Designing a nanobody against a bacterial plasmid stabilization protein

The surface that the nanobody covered on its target, a bacterial plasmid stabilization protein, was mostly helical, with hydrophobic side chains lying among charged ones. Nothing was measured in the laboratory: all structures and effects on binding were computed.

Target sequence: MNNVRFLRPAELEMLDAVRYYEIQAPGLGVKFLDKIDSAVQGIANYPEACPVLRGNIRRRLIYRFPYGLLYRIDPTEIIVLATMHLHRHPDYWLDRA

Starting nanobody: QVQLVESGGGLVQPGGRLRLSCAASGFIIRLYKMQWYRQSPGTERELVAAIGPLSGGIDYGDSVKGRFTISRDNAKTTVYLEMNSLKPEDTATYYCSAKLLDDKYWGRGTQVTVSS

The predicted pose of the binder on its target:
Amino acid sequence: MNNVRFLRPAELEMLDAVRYYEIQAPGLGVKFLDKIDSAVQGIANYPEACPVLRGNIRRRLIYRFPYGLLYRIDPTEIIVLATMHLHRHPDYWLDRA
Amino acid sequence: QVQLVESGGGLVQPGGRLRLSCAASGFIIRLYKMQWYRQSPGTERELVAAIGPLSGGIDYGDSVKGRFTISRDNAKTTVYLEMNSLKPEDTATYYCSAKLLDDKYWGRGTQVTVSS
Repeated sequence: MNNVRFLRPAELEMLDAVRYYEIQAPGLGVKFLDKIDSAVQGIANYPEACPVLRGNIRRRLIYRFPYGLLYRIDPTEIIVLATMHLHRHPDYWLDRA
Repeated sequence: QVQLVESGGGLVQPGGRLRLSCAASGFIIRLYKMQWYRQSPGTERELVAAIGPLSGGIDYGDSVKGRFTISRDNAKTTVYLEMNSLKPEDTATYYCSAKLLDDKYWGRGTQVTVSS
């Protein structure tokens, strides 16, 4: 099984999204977390299944939410660089790569 | 706020096994990196094992690698530490911690004593 690790900015983005959705409706943040967890499991089990977005960075879309996990496959682990809202500038995360 | 309650400590002979549990509270606790630390009298608190948020990655301290297993049950908000092949040097108070960004929370600890 491949280990998946979030960079700190990706963790912050994930936390911010959870807080945002919970403000919109009670329980919606939990539903978002469920979809994030499913995406992480998919990346861990099939890391090369998602399309390459740029260079060696792949993107896993989050079902029913306008977010994606941007990740890189390293020799011993998988690194999630961003929990990206899809309407953000597409290159805002490049300094993390 | 996050609250953490450890259980499962006790007295065990060398070569024995124990399972520690850390029951965690908080609706976003699954975003936290969960860790086990231990501390013997006169020593600094040392990292034993860590498990990342959600289905995230696992790390172990060198002295326990291959003998201890950390796991997380996100549905029950509980983190486990399976401790096998216990040695007298594993004797310590074991603490569960939860970390997110600059926030870090600690349980009260549970005592593990390994003696011949």

Numbering is sequential along each chain and follows no antibody scheme. All substitutions were in the nanobody, whose binding loops are CDR1, CDR2 and CDR3. The starting sequence was the first running best.

1. The first design changed phenylalanine 27 to methionine, isoleucine 28 to tryptophan and arginine 30 to leucine in CDR1, and glycine 57 to threonine in CDR2. Phe27 had rested on target Val18 and Glu22, Ile28 had grazed the helices, Arg30 had paired with target Asp34, and Gly57 had hydrogen-bonded to the backbone of target Val4. Predicted affinity fell. The nanobody could not be placed reliably, and no single substitution could be blamed.

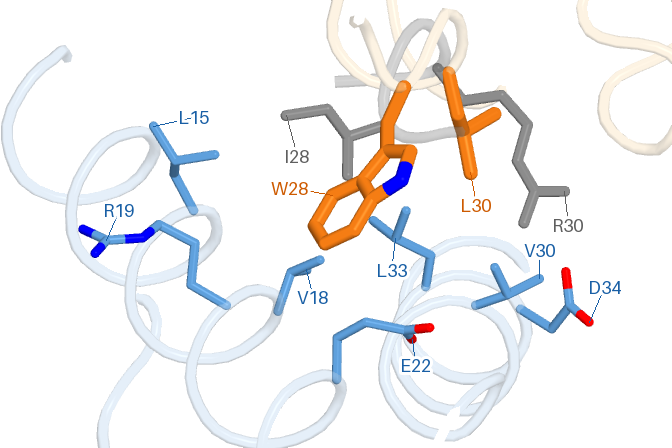
Isoleucine 28 to tryptophan and arginine 30 to leucine, old side chains gray and new ones orange, with target residues including Val18, Leu33 and Asp34 in blue. These views use one predicted model apiece and draw its polar contacts as dashes; the text follows the consensus of the predictions, so the two can differ.

2. Leucine 31 to isoleucine in CDR1 was combined with proline 53 to threonine in CDR2. Leu31 had lain against target Met14, Leu15 and Leu33, while Pro53 had only brushed target Glu11. The pair was predicted to boost binding greatly and became the running best. The nanobody shifted: Ile31 met target Val18, Glu22 and Val30, Thr53 reached target Leu33, and Arg30 gained packing against target Val30 and Leu33 plus a salt bridge to Asp37. This new seating probably outweighed some packing lost elsewhere.

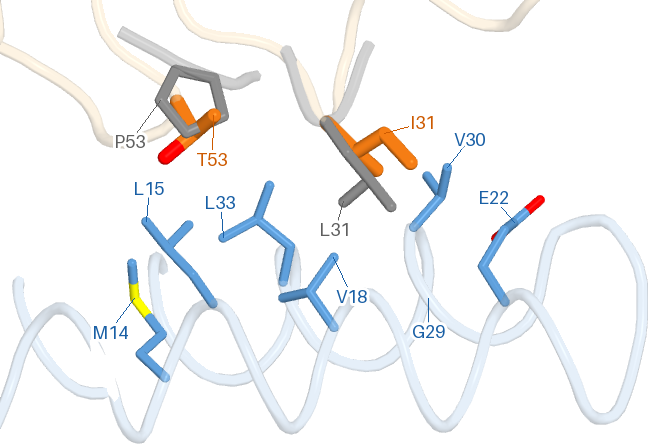
Leucine 31 to isoleucine and proline 53 to threonine near target Val18, Val30 and Leu33, with the old binder laid onto the new pose.

3. Next came threonine 53 to valine, at a position touching target Leu33. Predicted affinity rose, and valine was carried forward. The contact was unchanged, so the likely gain came from replacing a hydroxyl with a methyl group beside a hydrophobic partner.

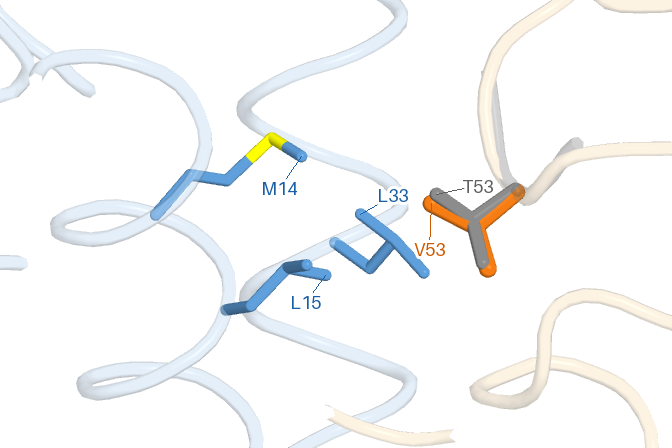
Threonine 53 to valine, with target Met14, Leu15 and Leu33.

4. Arginine 30 to serine replaced a side chain that had lain along target Val30 and Leu33 and formed a salt bridge with Asp34. This design was predicted to bind far more weakly. Its placement was uncertain, but serine presumably supplied neither arginine's long nonpolar stem nor its charge.

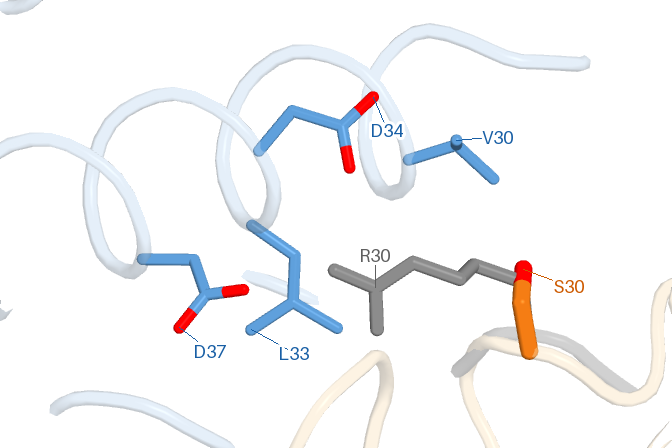
Arginine 30 to serine, overlaid on the earlier pose, with target Val30, Leu33, Asp34 and Asp37.

5. Serine 55 to asparagine in CDR2 accompanied leucine 100 to glutamine in CDR3. Ser55 had hydrogen-bonded to target Asp37, and Leu100 had leaned on target Leu15 and Arg19. Predicted affinity fell sharply, and no dependable pose emerged. A disturbed hydrogen bond, a polar amide beside target Leu15, or both could have been responsible.

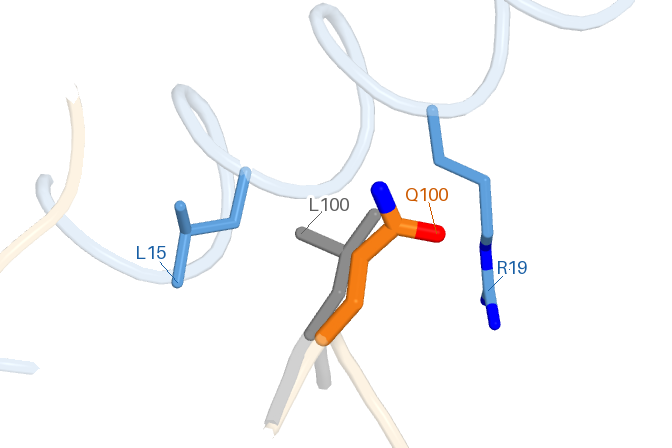
Leucine 100 to glutamine, overlaid on the earlier pose, with target Leu15 and Arg19.

6. Lysine 104 to isoleucine altered a CDR3 residue with no persistent target contact. Predicted affinity was essentially unchanged, and the substitution was not kept. Isoleucine found no steady partner either, which probably explained the indifference.

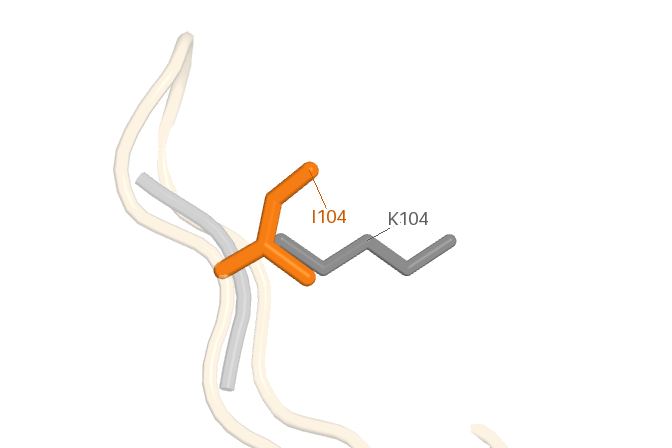
Lysine 104 to isoleucine, with no target residue near enough to draw.

7. This design changed valine 53 to isoleucine, leucine 54 to alanine, leucine 100 to glutamine and aspartate 102 to glutamate. Val53 had touched target Leu33; Leu54, target Phe6, Met14 and Asp37; and Leu100, target Leu15 and Arg19. Asp102 had paired with that same arginine. Together the substitutions were predicted to weaken binding greatly. The nanobody moved, with Ile53 and Ala54 touching only target Met14, Gln100 making marginal contact and Glu102 unpaired. Binder Ile31 also lost much of its packing, and new backbone hydrogen bonds near the target's N terminus apparently could not compensate.

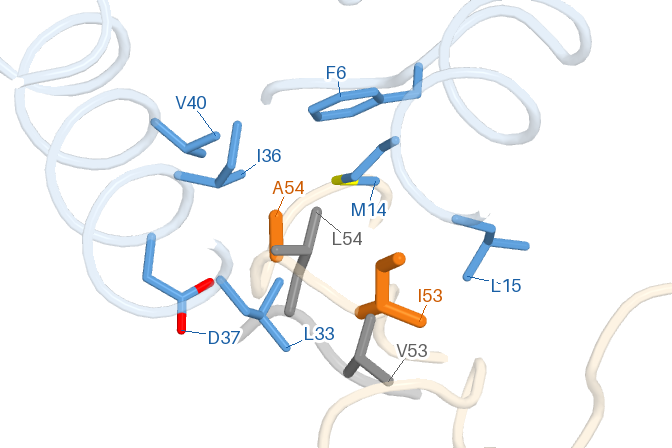
Leucine 54 to alanine and valine 53 to isoleucine near target Phe6, Met14 and Leu33.

8. Serine 55 to histidine and aspartate 102 to tryptophan replaced the polar partners of target Asp37 and Arg19, respectively. A large fall in predicted affinity followed. His55 merely skimmed target Asp37 and Gln41, Trp102 had no stable contact, and Ile31 left target Glu22. The bulky rings seemed to give up a hydrogen bond and a salt bridge for little packing in return.

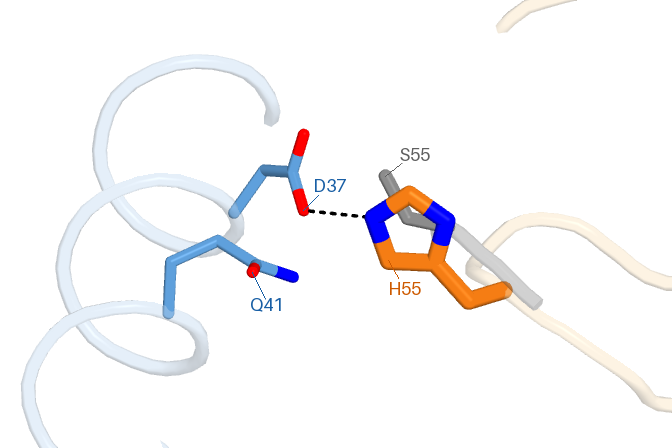
Serine 55 to histidine, with target Asp37 and Gln41.

9. Isoleucine 28 to arginine was tried with leucine 54 to proline. Ile28 had contacted target Val30, and Leu54 had sat against target Phe6, Met14 and Asp37. The combination was predicted to diminish binding. Arg28 gained a salt bridge to target Glu22 and lay against Gly27 and Val30, but Pro54 retained only target Met14. The loss in CDR2 may have outweighed the gain in CDR1.

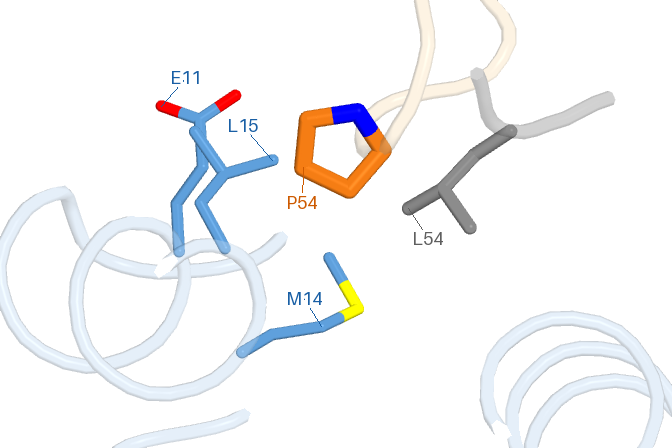
Leucine 54 to proline near target Glu11, Met14 and Leu15, with the old binder laid onto the new pose.

10. The next substitutions were isoleucine 31 to leucine, valine 53 to proline, serine 55 to asparagine and isoleucine 58 to threonine. Ile31 had nestled among target Val18, Glu22, Val30 and Leu33, Val53 had shared Leu33, and Ser55 had bonded to target Asp37; Ile58 had no regular partner. Predicted affinity fell steeply, with no trustworthy pose. Restoring the starting residues at 31 and 53 plausibly undid earlier gains, although the other substitutions could have contributed.

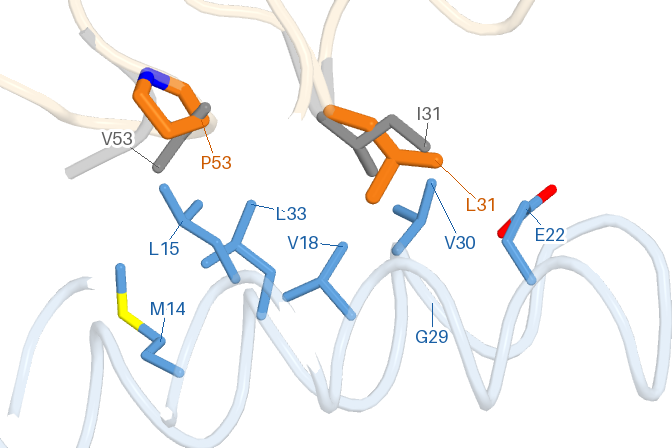
Isoleucine 31 to leucine and valine 53 to proline, overlaid on the earlier pose, near target Val18, Val30 and Leu33.

11. Serine 55 to asparagine was then made alone, at the hydrogen bond to target Asp37. It was predicted to weaken binding severely. Asn55 held no lasting contact, although Val53 picked up target Leu15 and Leu54 picked up target Leu33. Since histidine had also lost the hydrogen bond, the site probably suited a small side chain. This substitution alone may have sufficed to sink designs 5 and 10.

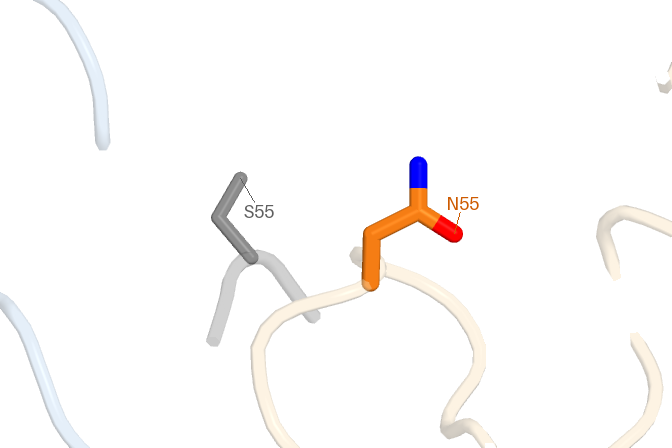
Serine 55 to asparagine, with the old binder laid onto the new pose and no target residue near enough to draw.

12. Isoleucine 28 to valine, isoleucine 29 to phenylalanine and lysine 33 to alanine in CDR1 joined aspartate 102 to glutamate in CDR3. Ile28 had touched target Val30 and Asp102 had paired with target Arg19, whereas binder Ile29 and Lys33 had no consistent contacts. The design was predicted to bind more tightly and became the running best. Val28 now met target Glu22, Glu102 kept the salt bridge, and Phe29 and Ala33 remained without steady partners. Leu54 gained target Ile36, while Leu100 lost target Arg19. These contacts did not reveal which substitution helped.

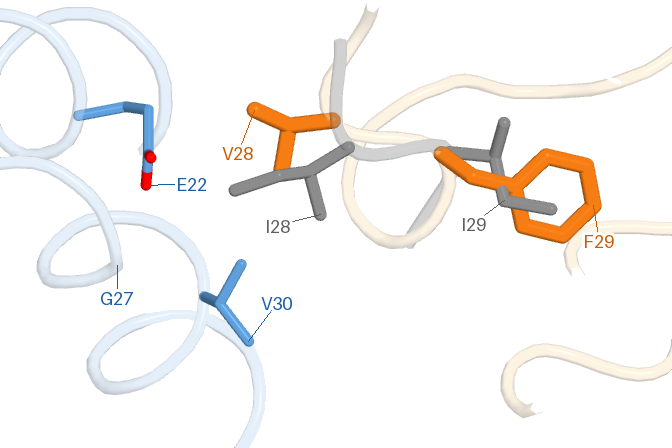
Isoleucine 28 to valine and isoleucine 29 to phenylalanine, with target Glu22, Gly27 and Val30.

13. This design changed isoleucine 31 to valine, valine 53 to leucine, serine 55 to histidine and glutamate 102 to tyrosine. Ile31 and Val53 had covered the patch around target Leu33, Ser55 had made a backbone hydrogen bond to target Asp37, and Glu102 had paired with target Arg19. It was predicted to bind much more weakly. With no clear pose the cause remained open, though histidine 55 and an aromatic residue at 102 had also featured in design 8.

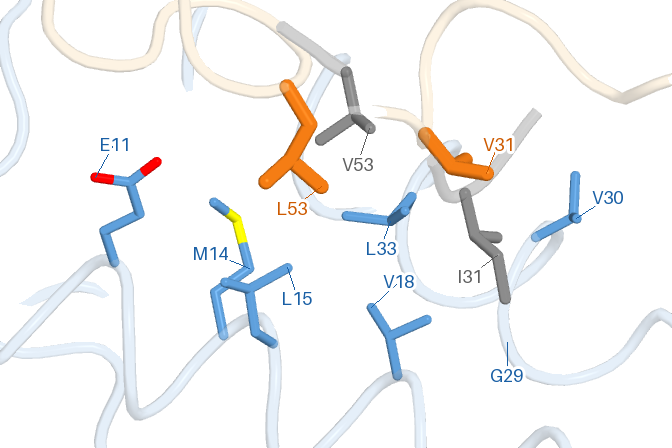
Isoleucine 31 to valine and valine 53 to leucine near target Met14, Val18, Val30 and Leu33.

14. Leucine 101 to isoleucine came with glutamate 102 to lysine. Leu101 had rested on target Leu15, Asp16 and Arg19, beside the salt bridge made by Glu102. Predicted affinity fell. Ile101 kept the same partners, but Lys102 had none, suggesting that the cost lay in a positive charge unable to pair with target Arg19.

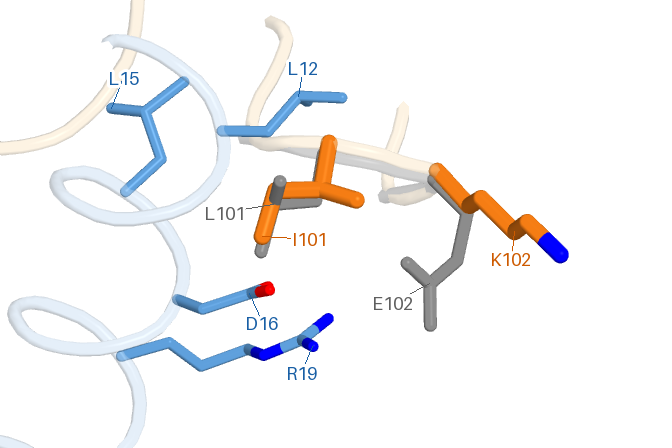
Leucine 101 to isoleucine and glutamate 102 to lysine near target Leu15, Asp16 and Arg19.

15. Isoleucine 31 to glycine was paired with leucine 54 to aspartate. Ile31 had contacted target Val18, Glu22, Val30 and Leu33, and Leu54 had contacted target Phe6, Met14, Ile36 and Asp37. The substitutions were predicted to diminish binding drastically, and the complex could not be modelled with confidence. Glycine presumably left a hydrophobic patch uncovered, while aspartate would have put a negative charge among nonpolar residues and near target Asp37.

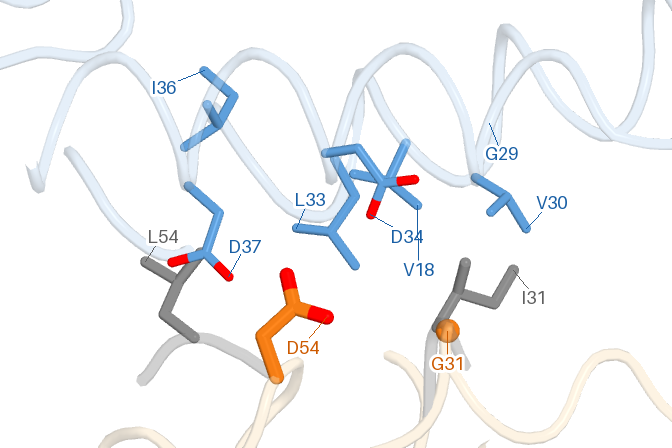
Leucine 54 to aspartate and isoleucine 31 to glycine, overlaid on the earlier pose, near target Val18, Leu33 and Asp37.

16. Leucine 101 to tyrosine changed the residue lying against target Leu15, Asp16 and Arg19. Predicted affinity fell a long way. Tyr101 kept those partners and added hydrogen bonds to Asp16, but Val28 lost target Glu22, Ile31 lost target Leu33, and Glu102 lost its salt bridge. Accommodating the larger ring probably cost more across the interface than it gained locally.

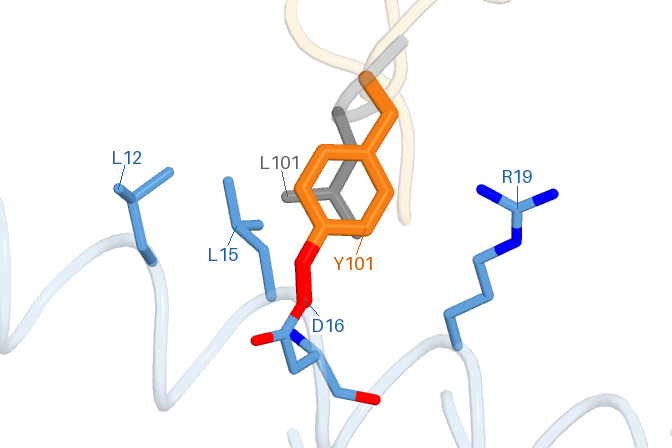
Leucine 101 to tyrosine, with target Leu12, Leu15, Asp16 and Arg19.

17. Leucine 100 to tyrosine replaced a side chain touching target Leu15. The substitution was predicted to weaken binding greatly. No reliable pose was available to show why, though a rigid ring with a polar tip may have fitted poorly where leucine had sat.

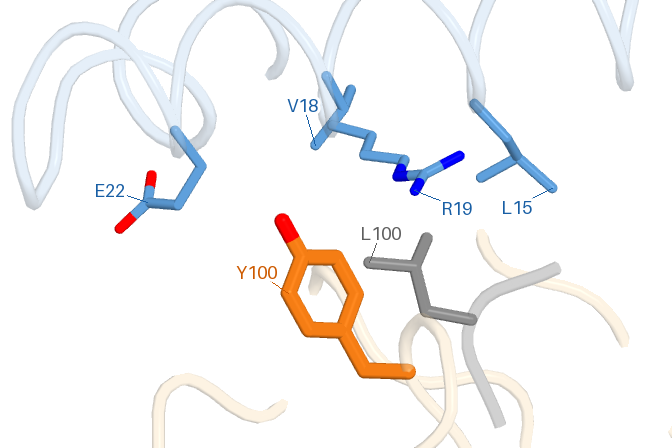
Leucine 100 to tyrosine, with target Leu15, Val18, Arg19 and Glu22.

Design 12 was the best overall, with a confidently modelled interface and a predicted affinity far above that of the start. It carried Ile31 from design 2, Val53 from design 3, and its own Val28, Phe29, Ala33 and Glu102.

Final nanobody: QVQLVESGGGLVQPGGRLRLSCAASGFVFRIYAMQWYRQSPGTERELVAAIGVLSGGIDYGDSVKGRFTISRDNAKTTVYLEMNSLKPEDTATYYCSAKLLEDKYWGRGTQVTVSS

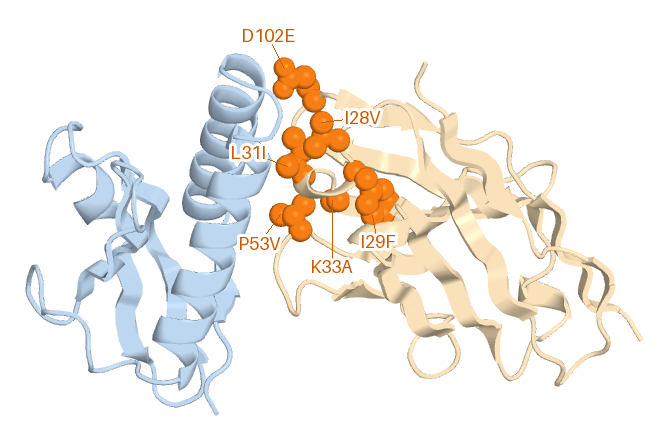
The final complex, target pale blue and nanobody pale orange, with side chains that differ from the start as orange spheres.

Against this target, the predictions favored aliphatic side chains on the hydrophobic surface: binder Ile31 among target Val18, Val30 and Leu33, Val53 on target Leu33, Leu54 against target Phe6, Met14 and Ile36, and Leu100 and Leu101 on target Leu15. Around these they favored matched polar partners: Arg30 for target Asp34 and Asp37, a small serine at 55 beside target Asp37, and an acidic residue at 102 for target Arg19. Single substitutions argued against serine at 30, asparagine at 55 and tyrosine at 100 or 101. Combined substitutions argued, less directly, against shrinking 31 or 54, charging 54, or removing the negative charge at 102.